The target is a cupin type-2 domain-containing protein, a member of a family built around a small β-barrel.

Target sequence: MPDNLFTALPALDPQAAEQFDDLLRRPGLRIERIVSSGQASPPDFWYDQDEGEWVVVLSGSAGLRLEHEAEPRVLRPGDHLDIPPNCRHRVEWTEAGVTTVWLAVFYDA

Its binding site combines a strand surface of aromatic and charged side chains with neighboring loops, one of them markedly acidic. The binder is a 115-residue nanobody (VHH), numbered sequentially rather than by an antibody scheme.

Starting sequence: QLQLVESGGGLVQAGGSMRLSCAASRNIVHYGLGWHRQAPGKQRELVAKIESKDPDYADSVKGRFTISRDNTKNTVYLQMNSLKVEDTAVYYCAAWNYGNSPFYWGQGTQVTVSS

Structure prediction before any mutation:
């Protein structure tokens, strides 16, 4: 049976941590499924990482804020974004009451 | 769940250096990571923490200790220089993913600084 990104999804619980699943790890590359249900980055928290990150929303929706931009980018199913190395970013929101599934690819600079 | 295992503790003379390591069982990119310590008869206290790249230190260790993380190895480090007898404690690795309170703890590693 093929593996599927939409199986084994947690129950909706915005008070729980997001679910992170390692899908593939190779030198210079990691692929991860992220599952959200209303979680957002804490106030004043910014991701700042040496790895680049390409991300796509496969279901649900989210607002992803890049520090140098005035507004979050809204990502709907099929929308993707490359976050370059050292680009500070945060998740301002994920759609409440809905399971949002992301696929993230981390790559070396 | 996320499991944390510390290593690198032991006996060291005052003025010496020691490096602690903490291996995580999963990708750490989504976690803040830190080191706490507990000396005999004292409460556990934060020593150093790092979210992404932004380290923060207790005043008592600033300039002497350096926290770093290697996401590709799922590991966080504490480099301790210019050690003092008062640095003697059990050192615990900690991780959290939302909020300020650590949700995951290692078993701890003893650091003993002799004069």
């Amino acid at each position: 049976m093929p593996d599927n990104l939409f199986t084994a999804l947690p129950a909706l619980d915005p008070q729980a941590a997001e679910q992170f699943d390692d899908l593939l790890r190779r030198p210079g590359l990691r692929i991860e499924r992220i599952v959200s249900s209303g979680q957002a980055s804490p106030p004043d928290f910014w991701y700042d990482q040496d790895e680049g990150e390409w991300v796509v929303v496969l279901s649900g929706s989210a607002g992803l804020r890049l520090e140098h931009e005035a507004e979050p980018r809204v990502l709907r199913p099929g929308d993707h974004l490359d976050i370059p190395p050292n680009c500070r970013h945060r998740v301002e929101w994920t759609e409440a009451g809905v399971t949002t599934v992301w696929l993230a690819v981390f790559y070396d600079a | 769940q996320l499991q944390l295992v510390e290593s690198g503790g032991g006996l060291v003379q005052a003025g010496g250096s020691m490096r602690l390591s903490c291996a995580a069982s999963r990708n750490i990119v989504h976690y803040g990571l830190g080191w706490h310590r507990q000396a005999p008869g004292k409460q556990r206290e934060l020593v150093a923490k790092i979210e992404s790249k932004d380290p923060d230190y207790a005043d008592s260790v600033k300039g002497r200790f350096t926290i770093s993380r290697d996401n590709t190895k799922n590991t966080v480090y504490l480099q301790m220089n210019s050690l003092k007898v008062e640095d003697t404690a059990v050192y615990y690795c900690a991780a959290w993913n939302y909020g300020n309170s650590p949700f995951y703890w290692g078993q701890g590693t003893q650091v003993t600084v002799s004069s």

All structures and binding effects described here are computed, and none was measured experimentally. Each variant is made from and compared with the baseline, the best design up to that point, which is initially the starting sequence.

Variant 1 is N27D+S52D. In the binder's CDR1, Asn27 hydrogen-bonds to target Arg30 and Glu32, while Ser52 in CDR2 bonds to the backbone of target Trp46 and Asp48. Applied to this binder, the pair is predicted to be highly detrimental. No reliable complex emerges, plausibly because the new carboxylates would face the target's acidic Glu32 and Asp48, although their effects cannot be separated.

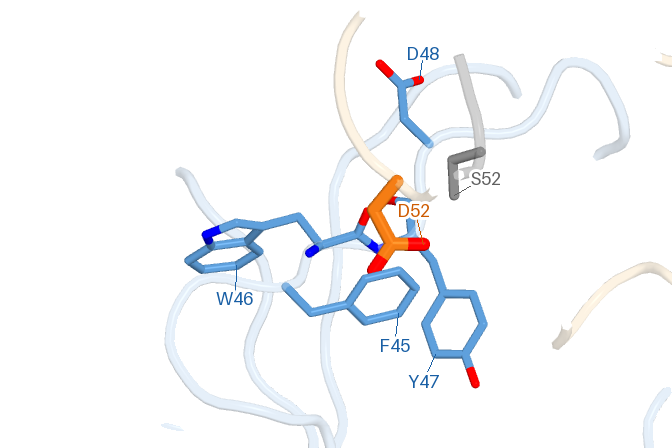
S52D is overlaid on the baseline pose, with the old side chain gray, the new one orange, and target Phe45, Trp46, Tyr47 and Asp48 blue. In every panel, a dashed line is a polar contact in that particular model; the text counts only contacts that most of the models share.

Variant 2 is H30Y+K53Y. His30 in CDR1 lies against target Phe20 and Glu32 and hydrogen-bonds to the latter; Lys53 in CDR2 rests on target Asp48 and forms a salt bridge with Asp50. The prediction flags a possible large loss of affinity. The binding mode is uncertain, but either a bulkier ring at position 30 or the loss of positive charge beside the acidic loop could be responsible.

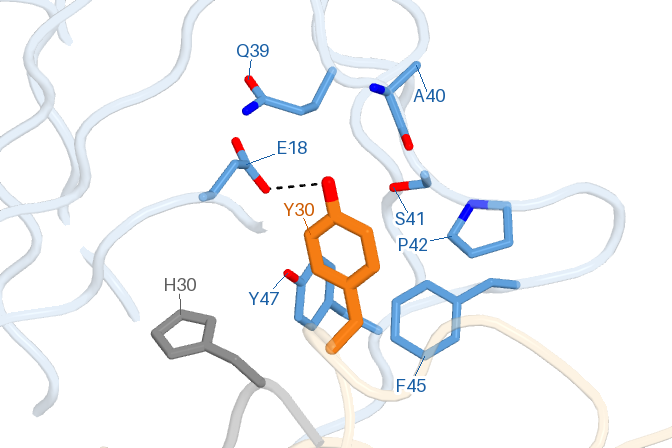
H30Y is shown with target Gln39, Pro42, Phe45 and Tyr47.

Variant 3, N27D+V29I, alters binder Asn27, the partner of target Arg30 and Glu32, and binder Val29, which touches target Gln49 and Phe106. The resulting nanobody is modelled as a far looser binder than the baseline. It cannot be placed with confidence. Aspartate lacks the amide donor suited to target Glu32, though the larger isoleucine may also contribute.

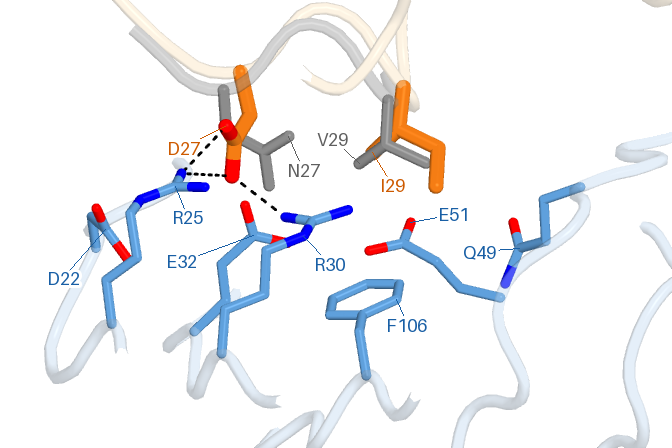
N27D+V29I is shown with target Arg30, Glu32, Gln49 and Phe106.

Variant 4, H30W, replaces only the histidine that meets target Phe20 and Glu32. The computed effect on binding is strongly unfavorable. No dependable pose results; the indole is probably too large to reproduce the imidazole's packing and hydrogen bond.

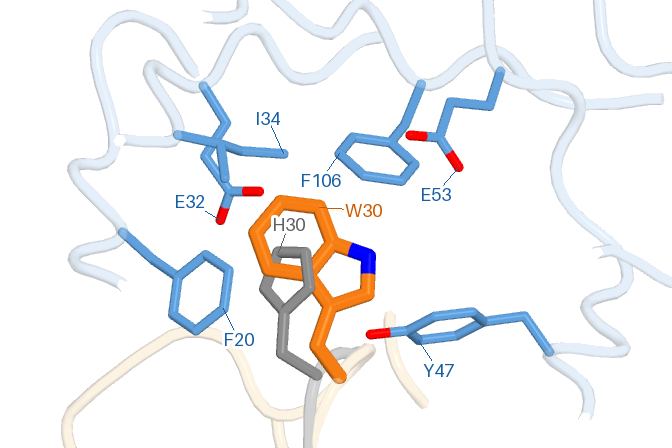
H30W is overlaid on the baseline pose near target Phe20, Glu32 and Ile34.

Variant 5, Y98N, changes a CDR3 tyrosine that rests on target Pro42. The mutation is predicted to be detrimental to binding. The complex becomes uncertain. Aromatic rings stack well on proline, and a small amide presumably cannot supply that surface.

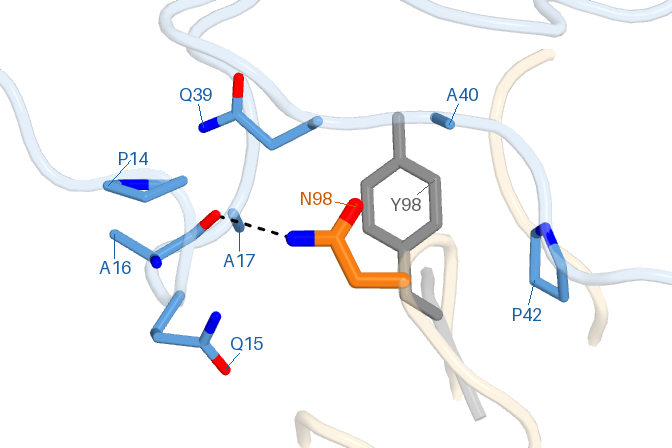
Y98N is shown with target Gln39, Ala40 and Pro42.

Variant 6, E51I, changes a CDR2 glutamate that only grazes target Phe45. It is flagged for a possible loss of predicted affinity. Binder Ile51 does pack against that phenylalanine, so the contacts do not explain the result, and an added hydrophobic contact is no guarantee of improvement.

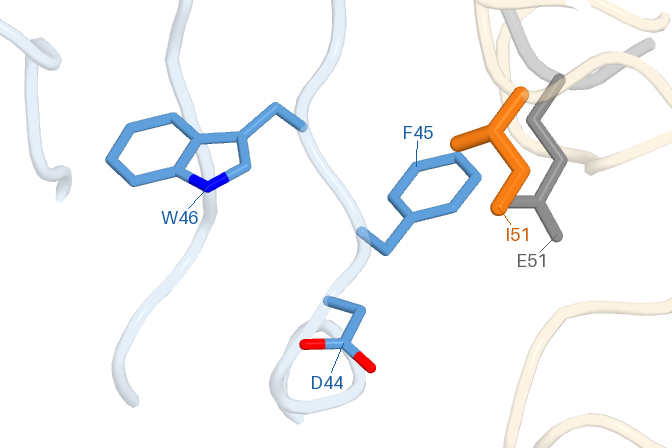
E51I is shown with target Asp44, Phe45 and Trp46.

Variant 7, H30R+E51A, replaces the histidine facing target Phe20 and Glu32 together with the glutamate near target Phe45. This design is expected to bind more loosely than the baseline. Its geometry is unresolved. Arginine could in principle pair with target Glu32, but may be too long to do so from here.

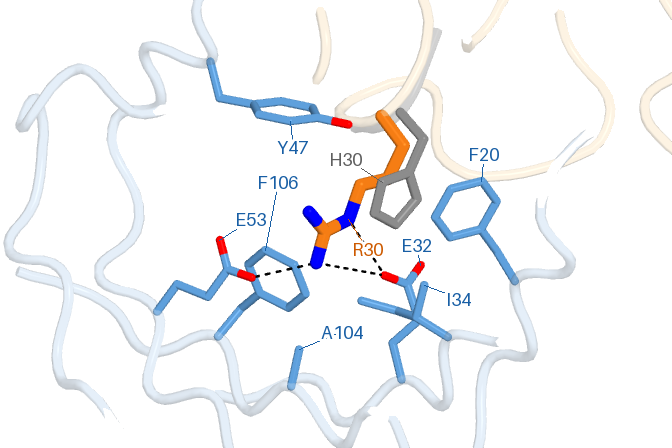
H30R is shown with target Phe20, Glu32, Tyr47 and Glu53.

Variant 8 is H30R alone, at the same contact with target Phe20 and Glu32. Its predicted effect is severely detrimental. Again there is no trustworthy pose, suggesting that positive charge does not substitute for histidine's shape. E51A may have softened the loss in the preceding variant, for reasons the contacts do not reveal.

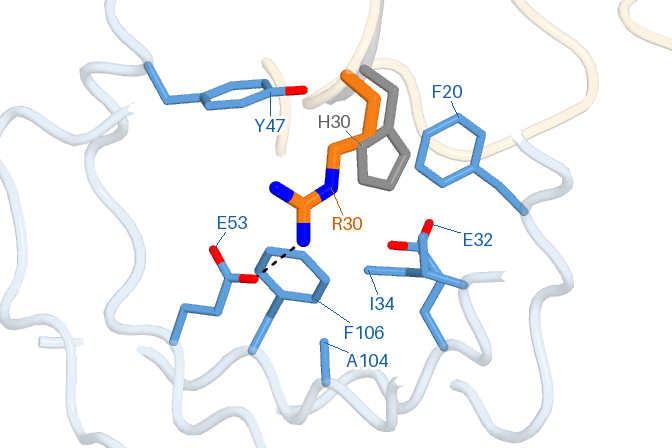
H30R is shown with target Phe20, Glu32, Ile34 and Phe106.

Variant 9 is H30L+N97S. Binder His30 engages target Phe20 and Glu32, whereas Asn97 in CDR3 merely brushes target Ala17, Glu18 and Phe20. Together the mutations are predicted to harm binding greatly. The model gives no settled placement. Leucine cannot hydrogen-bond to target Glu32, a plausible cause, but this pair isolates neither mutation.

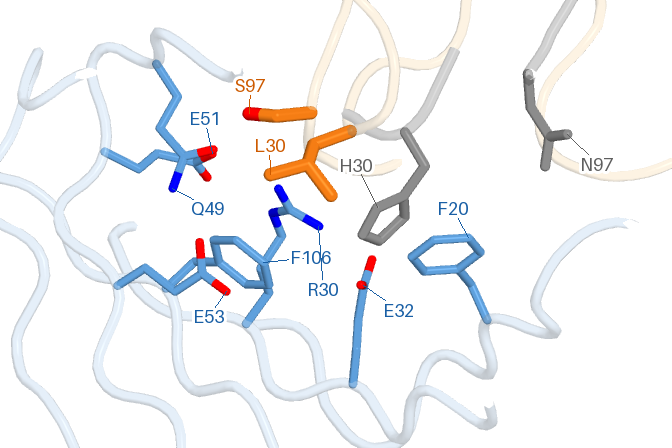
H30L+N97S is shown with target Phe20, Arg30, Glu32 and Phe106.

Variant 10, N100Y, changes a CDR3 asparagine with no persistent target contact. The prediction flags a possible affinity gain, and this variant becomes the baseline. Binder Tyr100 packs against target Gln15, Ala16, Ala17 and Gln39, probably because its broad ring spans two loops that asparagine could not engage. Elsewhere, binder Asn97 settles onto target Ala17, and framework Asn74 switches its hydrogen bond from target Arg30 to Arg25.

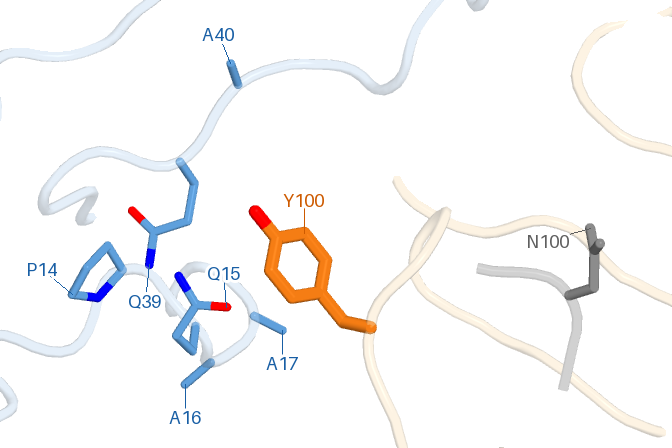
N100Y is shown with target Gln15, Ala16, Ala17 and Gln39, the earlier binder overlaid on the new pose.

Variant 11, N97G, removes the side chain now lying on target Ala17. The result is modelled as a much weaker binder than the baseline. No confident arrangement is found. Glycine may make CDR3 too flexible to present its Tyr98 and Tyr100.

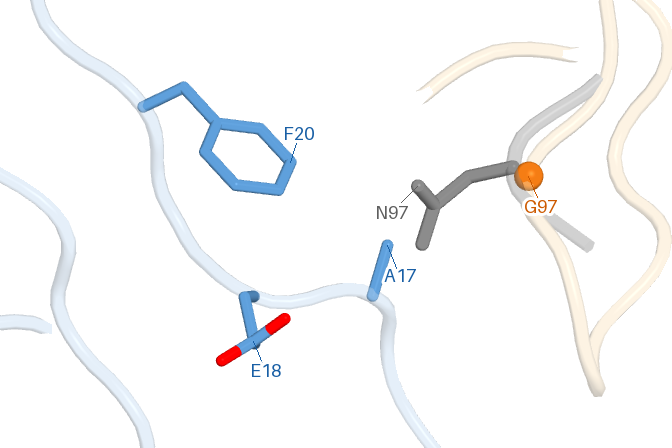
N97G is overlaid on the baseline pose near target Ala17, Glu18 and Phe20.

Variant 12 is N27E+K53H. Binder Asn27 bonds to target Arg30 and Glu32, and in this baseline binder Lys53 forms salt bridges with target Asp48 and Asp50 and a hydrogen bond with Asn86. The computed effect is strongly detrimental. The pose is unreliable, but both mutations plausibly worsen the charge match, one adding an acid near target Glu32 and the other putting a shorter, mostly neutral residue by the aspartates.

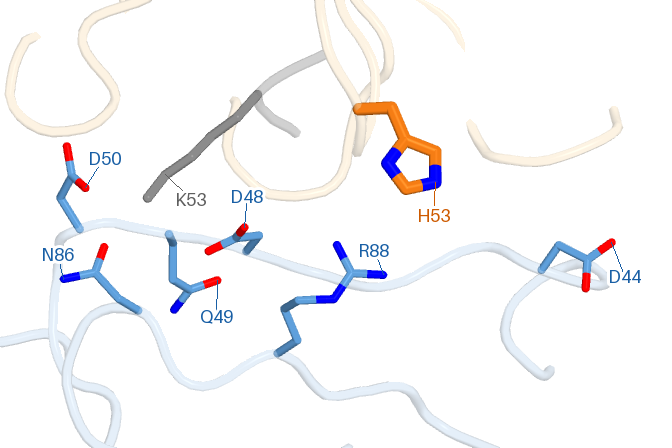
K53H is overlaid on the baseline pose near target Asp48, Asp50 and Asn86.

Variant 13, N97S, shortens the residue that packs against target Ala17. Applied to this binder, it is predicted to be beneficial, and it is carried forward with N100Y. Binder Ser97 hardly reaches the alanine, binder Ser52 shifts its packing from target Asp48 to Phe45, and binder Val29 leaves target Gln49. These contacts do not clearly explain the gain. Serine may give CDR3 room to settle while restraining the backbone more than glycine does.

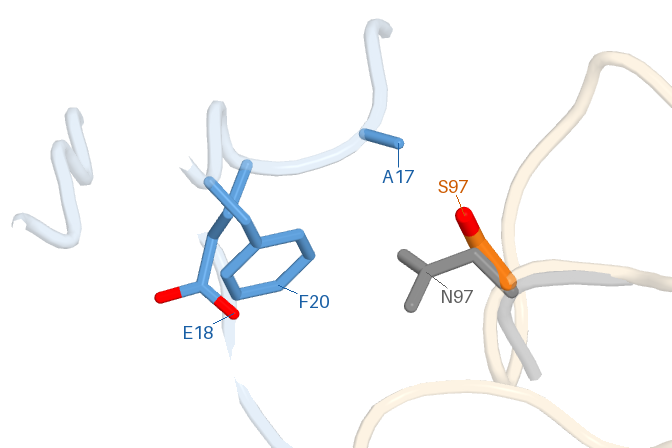
N97S is shown with target Ala17, Glu18 and Phe20.

Variant 14 is R26Q+S52D. Arg26 in CDR1 hydrogen-bonds to the backbone of target Phe20; binder Ser52 touches target Phe45 and bonds to the backbone of Asp48. The pair is flagged for a possible steep fall in predicted affinity. Binder Gln26 only skims target Phe20 and Asp22, while binder Asp52 keeps the backbone bond but brings its negative charge close to target Asp48. The lost bond and the repulsion may both matter, despite contacts regained elsewhere.

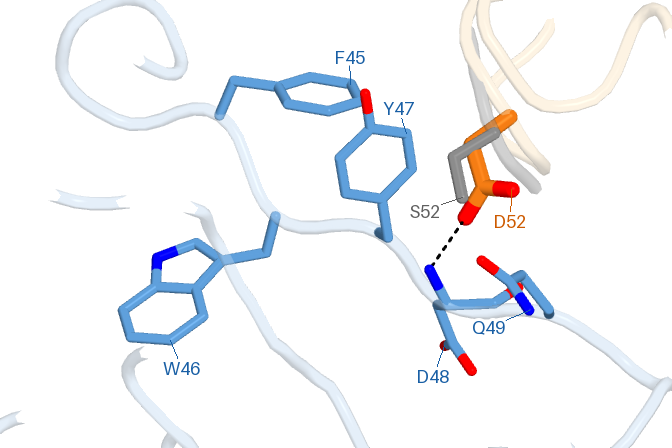
S52D is shown with target Phe45, Tyr47 and Asp48.

Variant 15, S52N+S101P, changes the serine beside target Phe45 and Asp48 and a CDR3 serine with no stable contact. The resulting design is predicted to bind more tightly than the baseline, and both mutations are kept. Binder Asn52 bonds to the backbone of target Trp46 and Asp48 and packs against Tyr47 and Asp48, while framework Asn71 gains packing on target Glu51. Binder Pro101 lightly touches target Gln15 and Ala17. A neutral amide seems well suited to the acidic loop, and proline may stiffen CDR3, but neither can be credited alone.

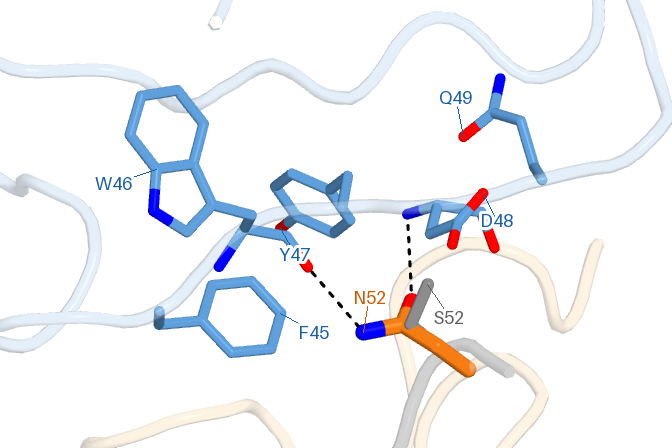
S52N is shown with target Trp46, Tyr47 and Asp48.

Variant 16, V29W, enlarges the residue resting on target Phe106. The modelled effect on binding is highly unfavorable. Binder Trp29 lies against target Arg30 and Glu51 instead, and binder Asn27 loses its bond to target Arg30 and rearranges against Asp22. The indole apparently cannot fit valine's place and disturbs the neighboring polar network.

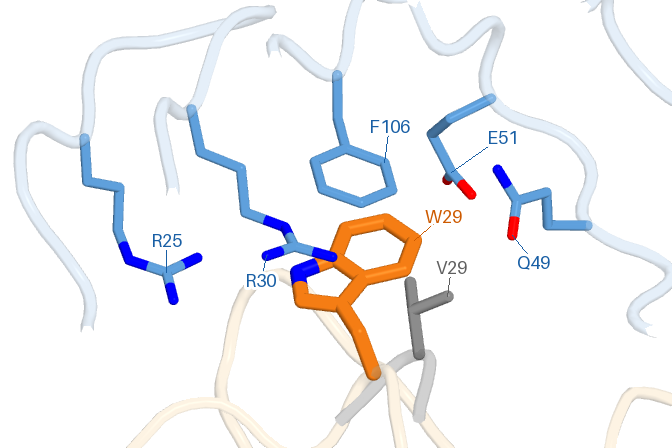
V29W is shown with target Arg30, Glu51 and Phe106.

Variant 17, H30K, replaces the ring that touches target Phe20 and bonds to Glu32. It is predicted to be very detrimental to binding. Binder Lys30 packs against target Phe20, Tyr47 and Phe106 and forms a salt bridge with Glu53, leaving Glu32 behind. The pose shifts, costing binder Asn71 its packing on target Glu51 and binder Tyr100 its contact with target Gln39. The new salt bridge seems to come at the expense of the wider fit.

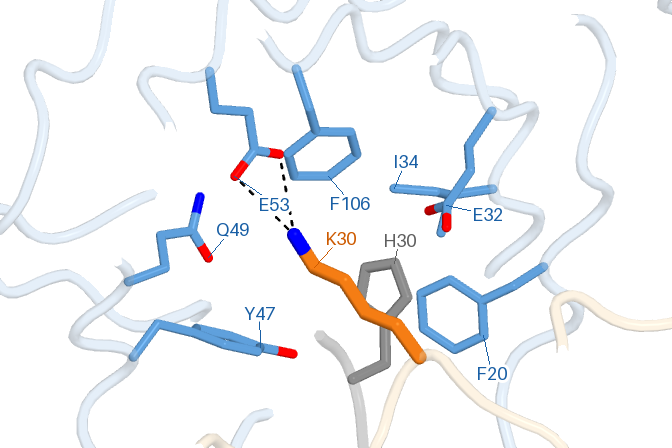
H30K is shown with target Phe20, Glu32, Tyr47, Glu53 and Phe106.

Variant 18, N52I, replaces the amide bonded to the backbone of target Trp46 and Asp48. The calculation flags a possible major loss of affinity. No reliable pose remains. Isoleucine's side chain cannot form hydrogen bonds, and its branching may crowd the target loop.

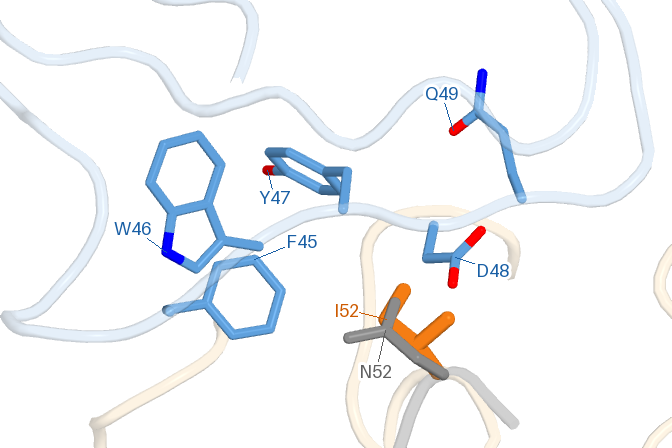
N52I is shown with target Trp46, Tyr47 and Asp48.

Variant 19 is H30L alone, at the contact with target Phe20 and Glu32. This nanobody is expected to bind far more loosely than the baseline. Its placement is uncertain, consistent with the other substitutions here: the position appears to need both a compact ring and a well-aimed hydrogen bond.

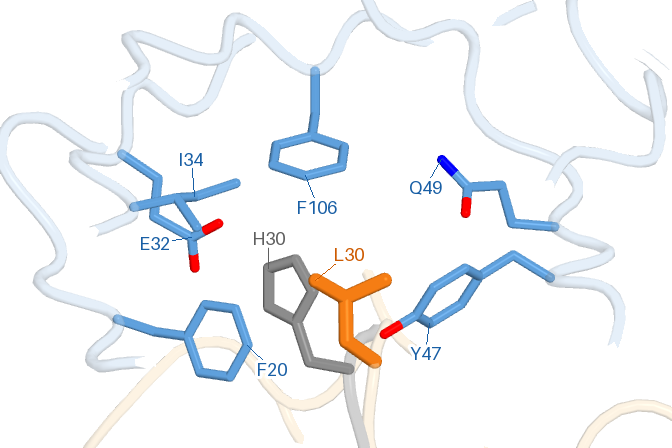
H30L is overlaid on the baseline pose near target Phe20, Glu32 and Ile34.

The best design overall is variant 15, which carries S52N+N97S+N100Y+S101P. It is predicted to bind far better than the starting sequence, and its interface is modelled with confidence.

Final sequence: QLQLVESGGGLVQAGGSMRLSCAASRNIVHYGLGWHRQAPGKQRELVAKIENKDPDYADSVKGRFTISRDNTKNTVYLQMNSLKVEDTAVYYCAAWSYGYPPFYWGQGTQVTVSS

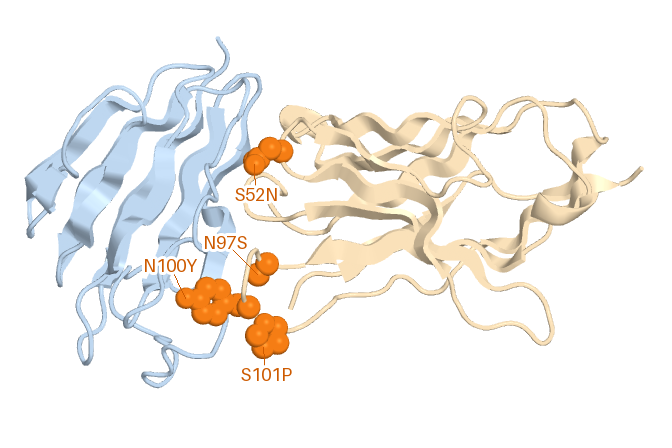
The final complex is shown with the target pale blue, the binder pale orange and the side chains that differ from the start as orange spheres.

Against the target's strands, the predictions favor a closely fitting CDR1. Binder His30, on target Phe20 and Glu32, has the strongest support, since tryptophan, arginine, lysine and leucine each fare much worse alone. Beside it, a small hydrophobic residue at position 29 suits target Phe106. Paired mutations also suggest keeping a neutral amide at binder position 27 for target Arg30 and Glu32, and arginine at position 26 for the backbone of target Phe20. Framework Asn71, Thr72 and Asn74 add hydrogen bonds around target Arg25, Arg30 and Glu51, but are not varied here.

Against the loops, the predictions favor a neutral hydrogen-bonding residue at binder position 52 for the backbone of target Trp46 and Asp48, and probably lysine at position 53 for target Asp48 and Asp50. CDR3 does best with two aromatic rings, Tyr98 on target Pro42, Phe45 and Tyr47, and Tyr100 across target Gln15 to Ala17 and Gln39, with a hydrogen bond to the backbone of Ala40. Binder Ser97 and Pro101 accompany them while making little contact. The binder changes to avoid are acids at positions 27 and 52, isoleucine at 51 or 52, a bulky ring at 29, glycine at 97, loss of the ring at 98, and replacement of His30.